Designing a minibinder against a Paracoccus anti-sigma factor

The target is an anti-sigma regulatory factor, a Ser/Thr protein kinase from Paracoccus. The site is a mostly helical surface, with a hydrophobic patch bordered by acidic side chains.

Target sequence: MSLQQDMRPDLAEVDRIVPAMLATLSDALSEDRLSTVEICLAEALTNAVNHARASQTQSAIHITAQILADSVRIEIIDAGRQSPSDLYTDVTDLGDIDPMDENGRGIPLISQLADEVQFTPAEGRNRLCLSFNRGNGA

The starting binder, 68 residues long: SPNKPDPKTGLNVLAYFIAAGDPKFAGKMLKITENSLRESPGDFTDEQRARLARLRAETERLQREAAQ

This is the structural model for those sequences.
């Protein structure tokens, strides 16, 4: 099963998209896993909005979710300026992050909470793919 | 088994949301970490249990303030 959503690069859209995505995923994941997804999704979409603002673009942010046998996979594509390719692999420790700094604050959270992270900045777009194990039969 | 954050990760993410003043995500992370303690108590040291108790109190304070 899959879900596709497009959103304007606007923080109000995050408040609309996150609950809609969670409602679709509610039967696929435990309550604690849904809360983990909520945190990661809210932070990733906020990063995409802030990135689009910094890049002065109004291009839509594209979100997909796929419910697979063992996992949920979420993909977020923004059209902001291409970010460094190692953004999610060389992550600052959470204890060293200023929570009041809006730039990049969600990257350590996503890296610590998602089961897999793939980040592909290419061709004038940034693609972020997050995976969350379902724990089938647990 | 379902994947859960290890105790250090759970406590650090919880502390992060408390410092950010985010009662919603602090509350959610508190629940996740407390469920992890309930399911796998041996994974937590005595120091980590004490830290969780302190962070619970801070989360509850943050939530009370937000409800005003």
């Amino acid at each position: 099963m899959s879900l596709q959503q497009d959103m304007r690069p606007d923080l109000a859209e995050v408040d609309r998209i996150v609950p809609a995505m969670l409602a679709t995923l509610s039967d696929a994941l435990s309550e604690d896993r849904l809360s983990t997804v909520e945190i990661c999704l809210a932070e990733a979409l906020t990063n995409a909005v802030n990135h689009a603002r910094a890049s002065q673009t109004q291009s839509a942010i594209h979100i997909t979710a796929q419910i697979l046998a063992d996992s949920v996979r979420i993909e977020i594509i923004d059209a902001g300026r291409q970010s460094p390719s190692d953004l999610y692999t060389d992550v600052t420790d959470l204890g060293d992050i200023d929570p009041m700094d809006e730039n990049g604050r969600g990257i350590p959270l996503i890296s610590q909470l998602a089961d897999e992270v793939q980040f592909t900045p290419a061709e004038g777009r940034n693609r972020l793919c997050l995976s969350f194990n379902r724990g089938n039969g647990a | 088994s379902p994947n859960k954050p290890d105790p250090k990760t759970g406590l650090n993410v919880l502390a992060y949301f408390i410092a950010a003043g985010d009662p919603k995500f602090a509350g959610k992370m508190l629940k996740i970490t407390e469920n992890s303690l309930r399911e796998s108590p041996g994974d937590f040291t005595d120091e980590q249990r004490a830290r969780l108790a302190r962070l619970r109190a801070e989360t509850e304070r943050l939530q009370r303030e937000a409800a005003q």

The binder's first helix lays V13, Y16 and F17 across the target's I39, P99, L109 and L113. Its second helix sets F25 against the target's E38, I39 and A42, and offers K24, K28 and K31 to the acidic border. Every structure and every change in binding described here is predicted, and none is measured. Each round edits the best design so far, which I call the template.

Round 1 combines A19I and I32L, and the variant scores below the template. On the binder's first helix, A19 only grazes target P99, while I32 on the second rests against target D32 and S35. The variant cannot be placed reliably, so its contacts are unknown. Either added bulk at 19 or altered branching at 32 could disturb the fit.

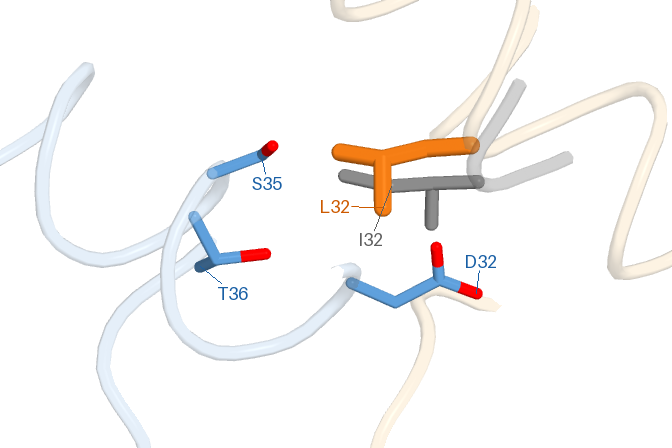
I32L beside target D32, S35 and T36, with the old side chain in gray, the new one in orange and target residues in blue. Here and below, any dashes link polar atoms that lie close in one sampled model; the text goes by what most predictions agree on, which may be fewer bonds.

In round 2, Y16F with N35I is predicted to impair binding. Binder Y16 lies against target P99 and L109, and N35, on the second helix, hydrogen bonds to target D32. Both edits remove a polar group, and an isoleucine side chain cannot make that bond. With no dependable model of the complex, neither edit can be singled out.

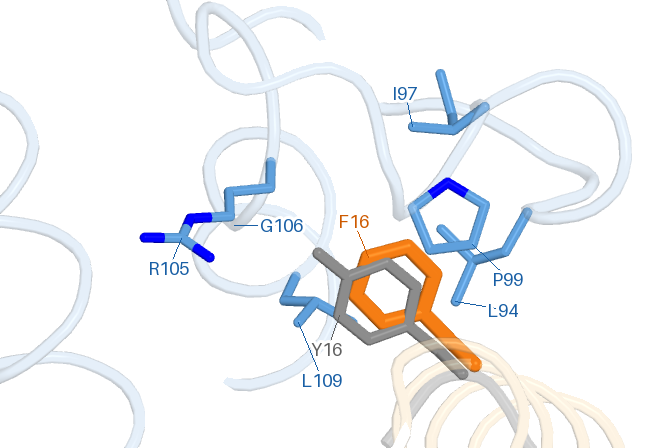
Y16F among target L94, P99, R105 and L109.

Round 3 tries V13F and K24Y, which together are predicted to diminish binding. In the template, V13 fits against target L109 and L113, and K24 forms a salt bridge with target E38. A phenyl ring may be too large for the valine's space, but the variant's placement is uncertain and a charge is lost at the same time.

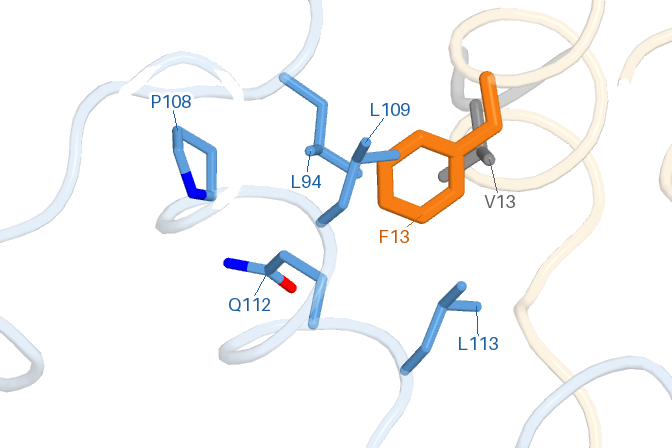
V13F with target L94, L109, Q112 and L113.

The round 4 pair, N3R and K28N, scores below the template. N3, in the binder's opening loop, has a backbone hydrogen bond with target R33 and leans on N133. Binder K28 lies along target S35 and pairs with E38. No clear binding arrangement emerges, though a short, neutral asparagine could not keep that salt bridge.

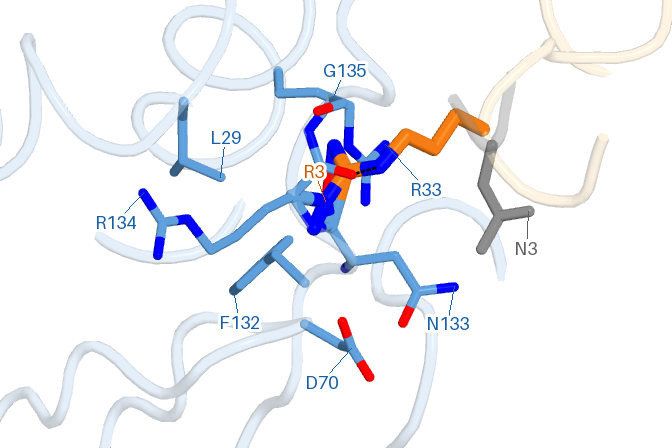
N3R near target R33, N133 and R134.

Round 5 tests A19I alone, and it is predicted to impair binding. The alanine just reaches target P99, and with isoleucine the binder has no well-defined position. A branched side chain probably crowds this target loop. This edit could thus account for round 1, which leaves the effect of I32L open.

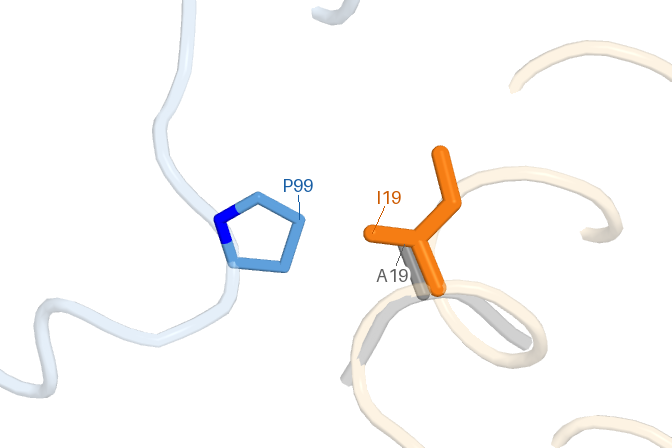
A19I next to target P99.

Round 6 makes the single edit F17L, which is predicted to improve binding and becomes part of the template. The phenylalanine presses against target I39 and L109, whereas the leucine only brushes L109. Reduced contact does not itself explain a gain. Perhaps the smaller side chain stays hydrophobic while letting the first helix settle with less strain.

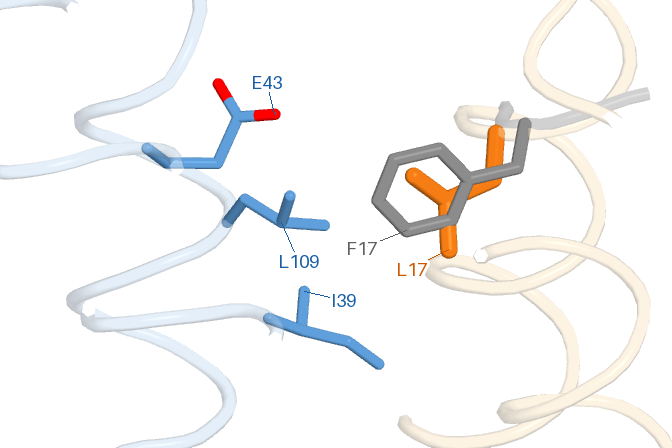
F17L facing target I39, E43 and L109.

In round 7, N12R with I32Y scores far below the template. N12, on the binder's first helix, has no consistent partner, while I32 sits directly on target D32 and S35. The variant yields no trustworthy complex. A tyrosine might wedge the facing helices apart, although the arginine could also contribute.

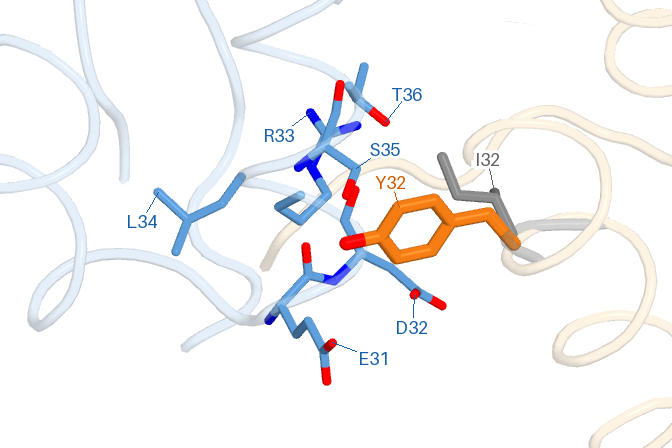
I32Y laid onto the earlier design's pose, near target D32, S35 and T36.

Round 8 brings K24Y and N35D, a pair predicted to boost binding, and both are carried forward. Binder Y24 trades the lysine's salt bridge with target E38 for a hydrogen bond and packing against the same residue. Binder D35 loses the hydrogen bond to target D32 and puts a like charge beside it, which looks unfavorable, but binder K31 gains a salt bridge to D32. Meanwhile, binder N3 loses its bond to R33, and K28 its packing on E38. The new contacts may outweigh these costs, but neither edit can take the credit alone.

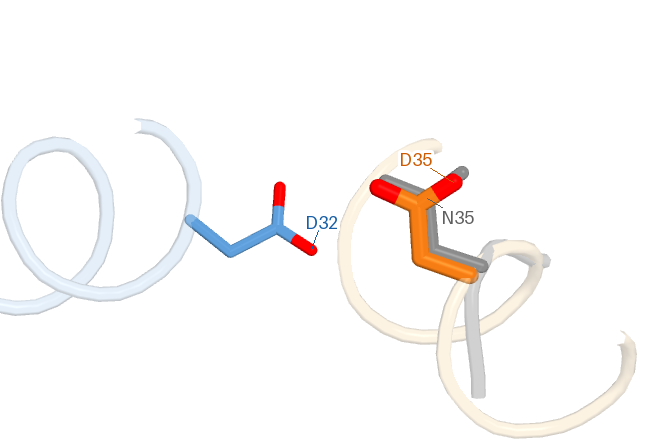
N35D beside target D32.

With N12S and A19L, round 9 is predicted to diminish binding sharply. In this template, N12 skims target L94 and A19 sits snugly on target P99. The variant cannot be positioned with confidence. Crowding by leucine would agree with the A19I result, though the serine's share is unknown.

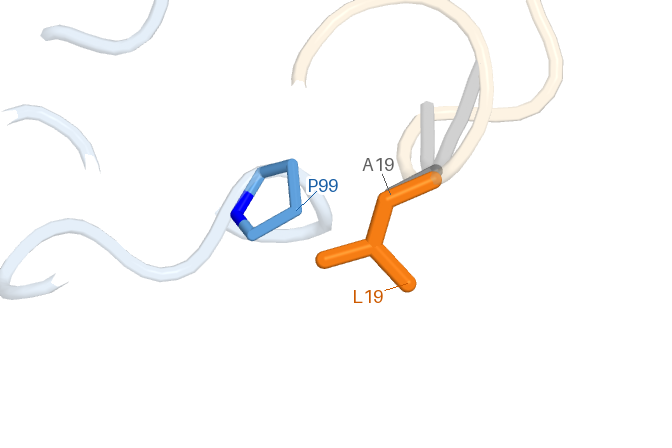
A19L next to target P99.

Round 10 pairs P2N with Y24K and scores below the template. In the binder's opening loop, P2 makes glancing contact with target D115 and N133, and the asparagine keeps only the latter. Binder K24 regains its salt bridge to target E38, and the N3 and K28 contacts lost in round 8 return. These contacts do not explain the drop. Losing the tyrosine's packing or the proline's rigidity might.

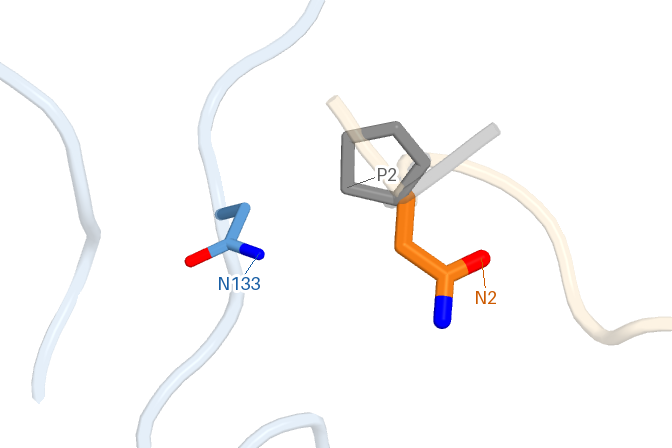
P2N near target N133.

Y24Q and F25I, in round 11, are predicted to impair binding severely. Both remove rings from the binder's second helix, where Y24 meets target E38 and F25 spans E38, I39 and A42. There is no reliable structure to inspect, but isoleucine plausibly cannot cover the same surface as phenylalanine. The glutamine may add to the loss.

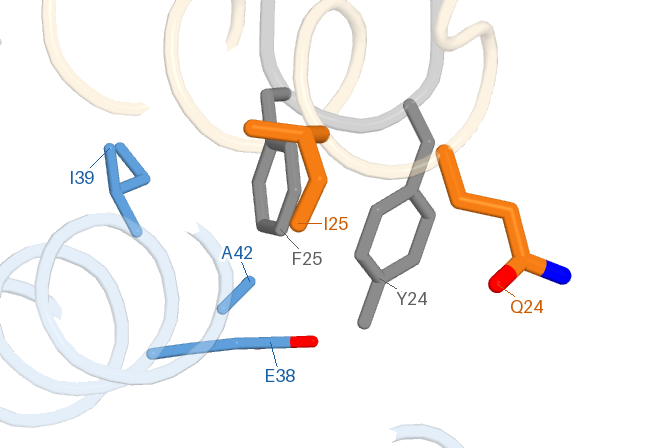
F25I and Y24Q with target E38, I39 and A42.

Round 12 introduces A20L, which scores below the template. This first-helix alanine lightly touches target P99 and R105, and leucine retains only a faint contact with R105. Elsewhere, binder L17 and N3 settle onto target L109 and R33 respectively, while binder T9 loses its packing on Q112. The added bulk seems to shift the helix without finding a useful surface of its own.

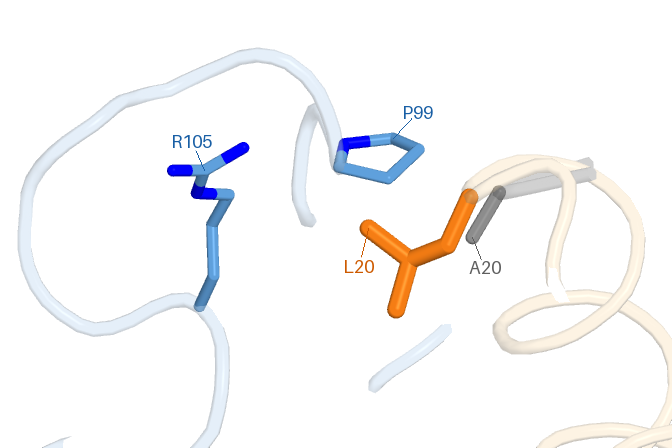
A20L near target P99 and R105.

In round 13, L17F plus Y24R scores far below the template. Binder F17 again lies against target I39 and L109, and R24 forms a salt bridge with target E38. The binder's N3 and K28 also recover contacts, but Y16 comes off target L94. The larger ring at 17 may gain its packing at a neighbor's expense, though the arginine's effect cannot be separated out.

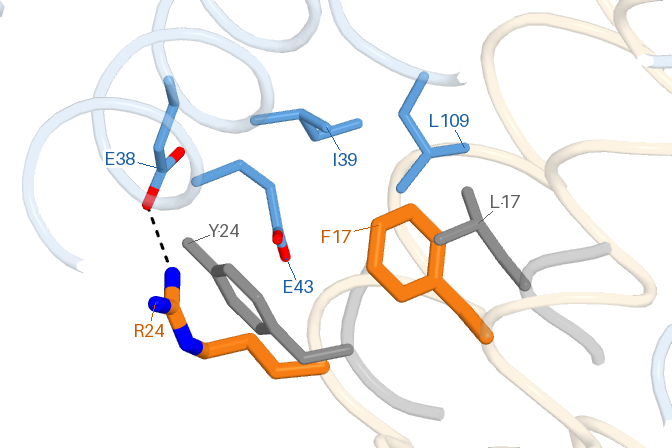
L17F and Y24R with target E38, I39, E43 and L109.

Round 14 edits the same positions, as L17Y and Y24I, and is predicted to diminish binding greatly. Binder Y17 covers target I39 and L109 and hydrogen bonds to E43, while I24 finds no lasting partner. Binder V13 and Y16 both lose target L94, and Y16 loses a hydrogen bond to the R105 backbone. Again a ring at 17 accompanies a loosened first helix, and the missing link from position 24 to E38 may compound it.

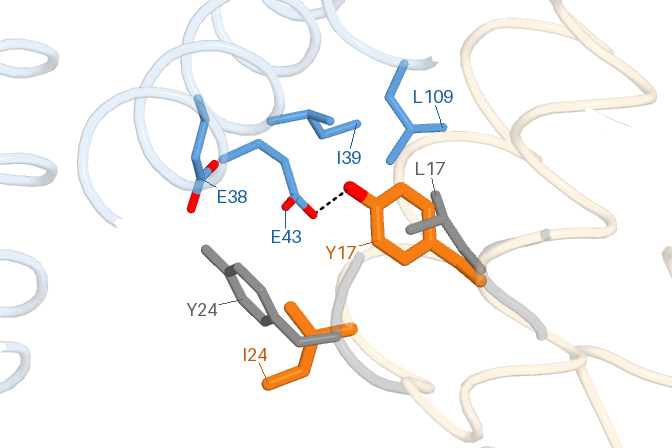
L17Y and Y24I with target E38, I39, E43 and L109.

K28E, the only edit in round 15, is predicted to impair binding heavily. The binder's lysine rests on target S35 and pairs with E38, and the glutamate variant has no convincing bound arrangement. The likely cause is that reversing the charge turns attraction to E38 into repulsion.

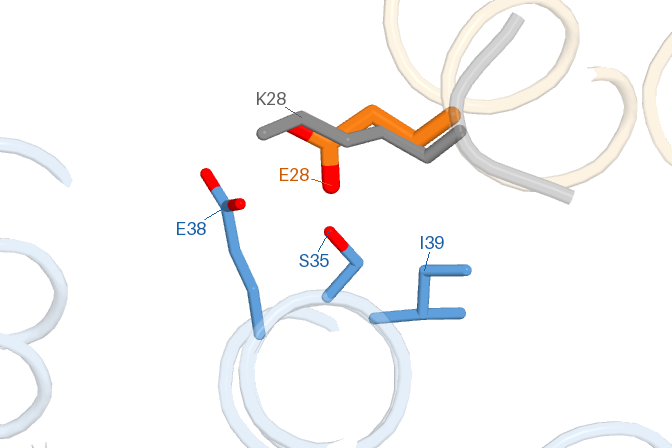
K28E opposite target S35, E38 and I39.

Round 16 makes the edit K31R and scores far below the template. The binder's lysine bridges target E31 and D32, whereas arginine keeps E31, gives up D32 and hydrogen bonds to S35. Binder N3 regains its bond to target R33, but binder D22 now lies close to the like-charged target E43. Losing the D32 bridge may be especially costly with the binder's acidic D35 nearby. Preserving a charge does not guarantee preserving its geometry.

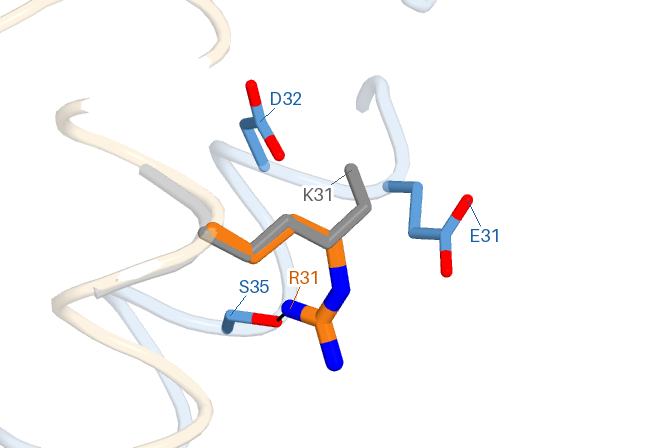
K31R with target E31, D32 and S35.

Round 17 combines D22N and Y24K, is predicted to improve binding, and supplies the new template. Binder K24 restores the salt bridge to target E38, and K28 lies against E38 again. Position 22, in the loop between the binder's helices, has no stable target contact before or after. Removing a negative charge near an acidic surface could help at longer range. Since Y24K also appears in the lower-scoring round 10, D22N is a plausible contributor, but it is never tested alone.

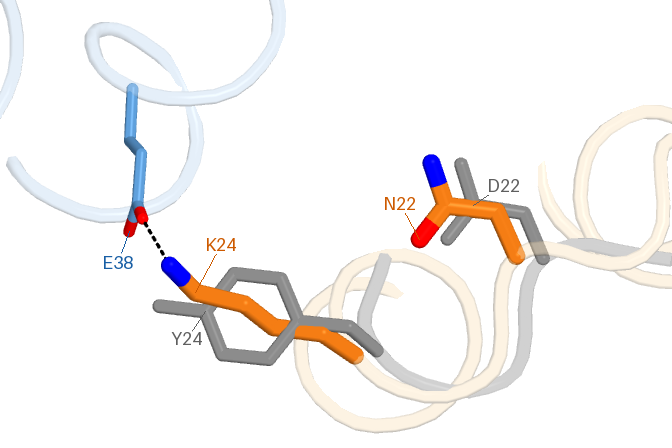
Y24K and D22N, shown with target E38.

In round 18, L17F by itself scores far below the template. The leucine's light touch on target I39 and L109 becomes full packing, but binder Y16 loses target L94, which binder N12 contacts instead. This echoes round 13 with the edit isolated, and supports the idea that a ring here changes how the first helix seats.

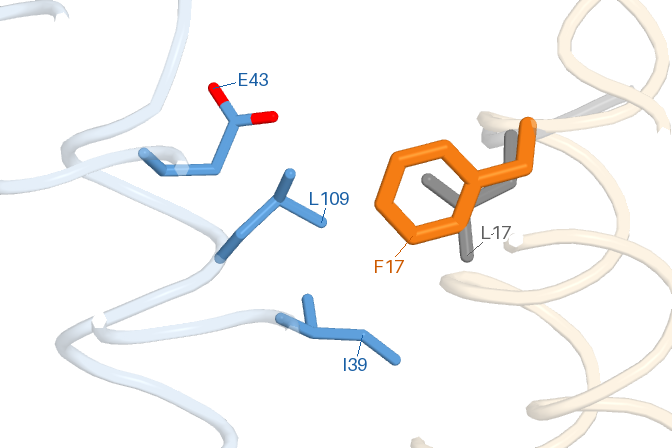
L17F facing target I39, E43 and L109.

Round 19 tries N3L with D35Y, and the pair is predicted to diminish binding strongly. Binder N3 sits loosely among target R33, D115 and the C-terminal residues, while D35 rests against target D32. Leucine may suit that polar setting poorly, and tyrosine may crowd D32, but the complex is too uncertain to tell.

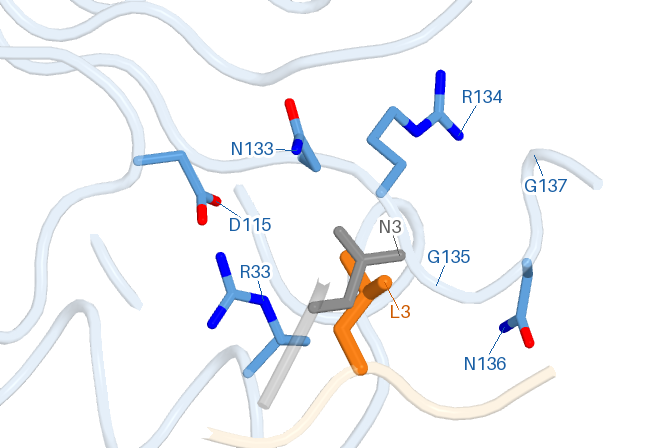
N3L near target R33, D115, N133 and N136.

The best design overall is the round 17 template, which carries F17L, D22N and N35D, with position 24 back at lysine. It scores far above the start, and its interface is modelled with confidence.

Final sequence: SPNKPDPKTGLNVLAYLIAAGNPKFAGKMLKITEDSLRESPGDFTDEQRARLARLRAETERLQREAAQ

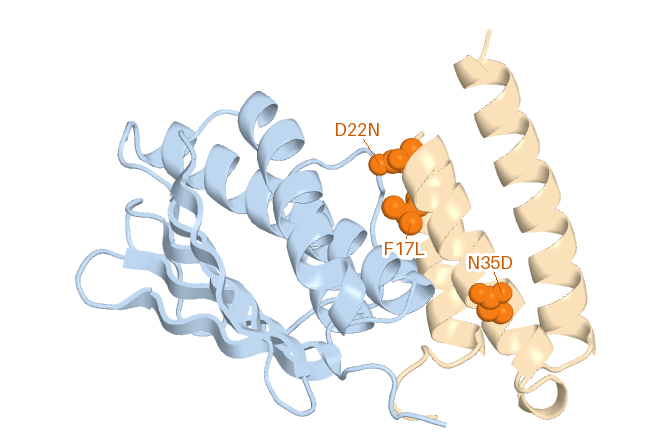
The whole final complex, with the target in pale blue, the binder in pale orange and side chains that differ from the start as orange spheres.

Against this target, the predictions favor a first helix that covers the hydrophobic patch without overfilling it. Binder V13 and Y16 carry the packing across target L94, P99, L109 and L113, supported by T9 on Q112 and, from the second helix, M29 on L113. Position 17 does better with leucine than with an aromatic ring, and positions 19 and 20 do best as alanine among the residues tried.

On the second helix, the predictions favor keeping the F25 ring over target I39 and A42, and I32 against D32 and S35. Lysines at binder 24 and 28 pair with target E38, though tyrosine is also workable at 24, and lysine at 31 reaches D32. The best design also has a neutral residue at 22 and a small polar one at 35, both supported only by paired edits. The things to avoid are extra bulk along the first helix, an acid at 28 and arginine at 31.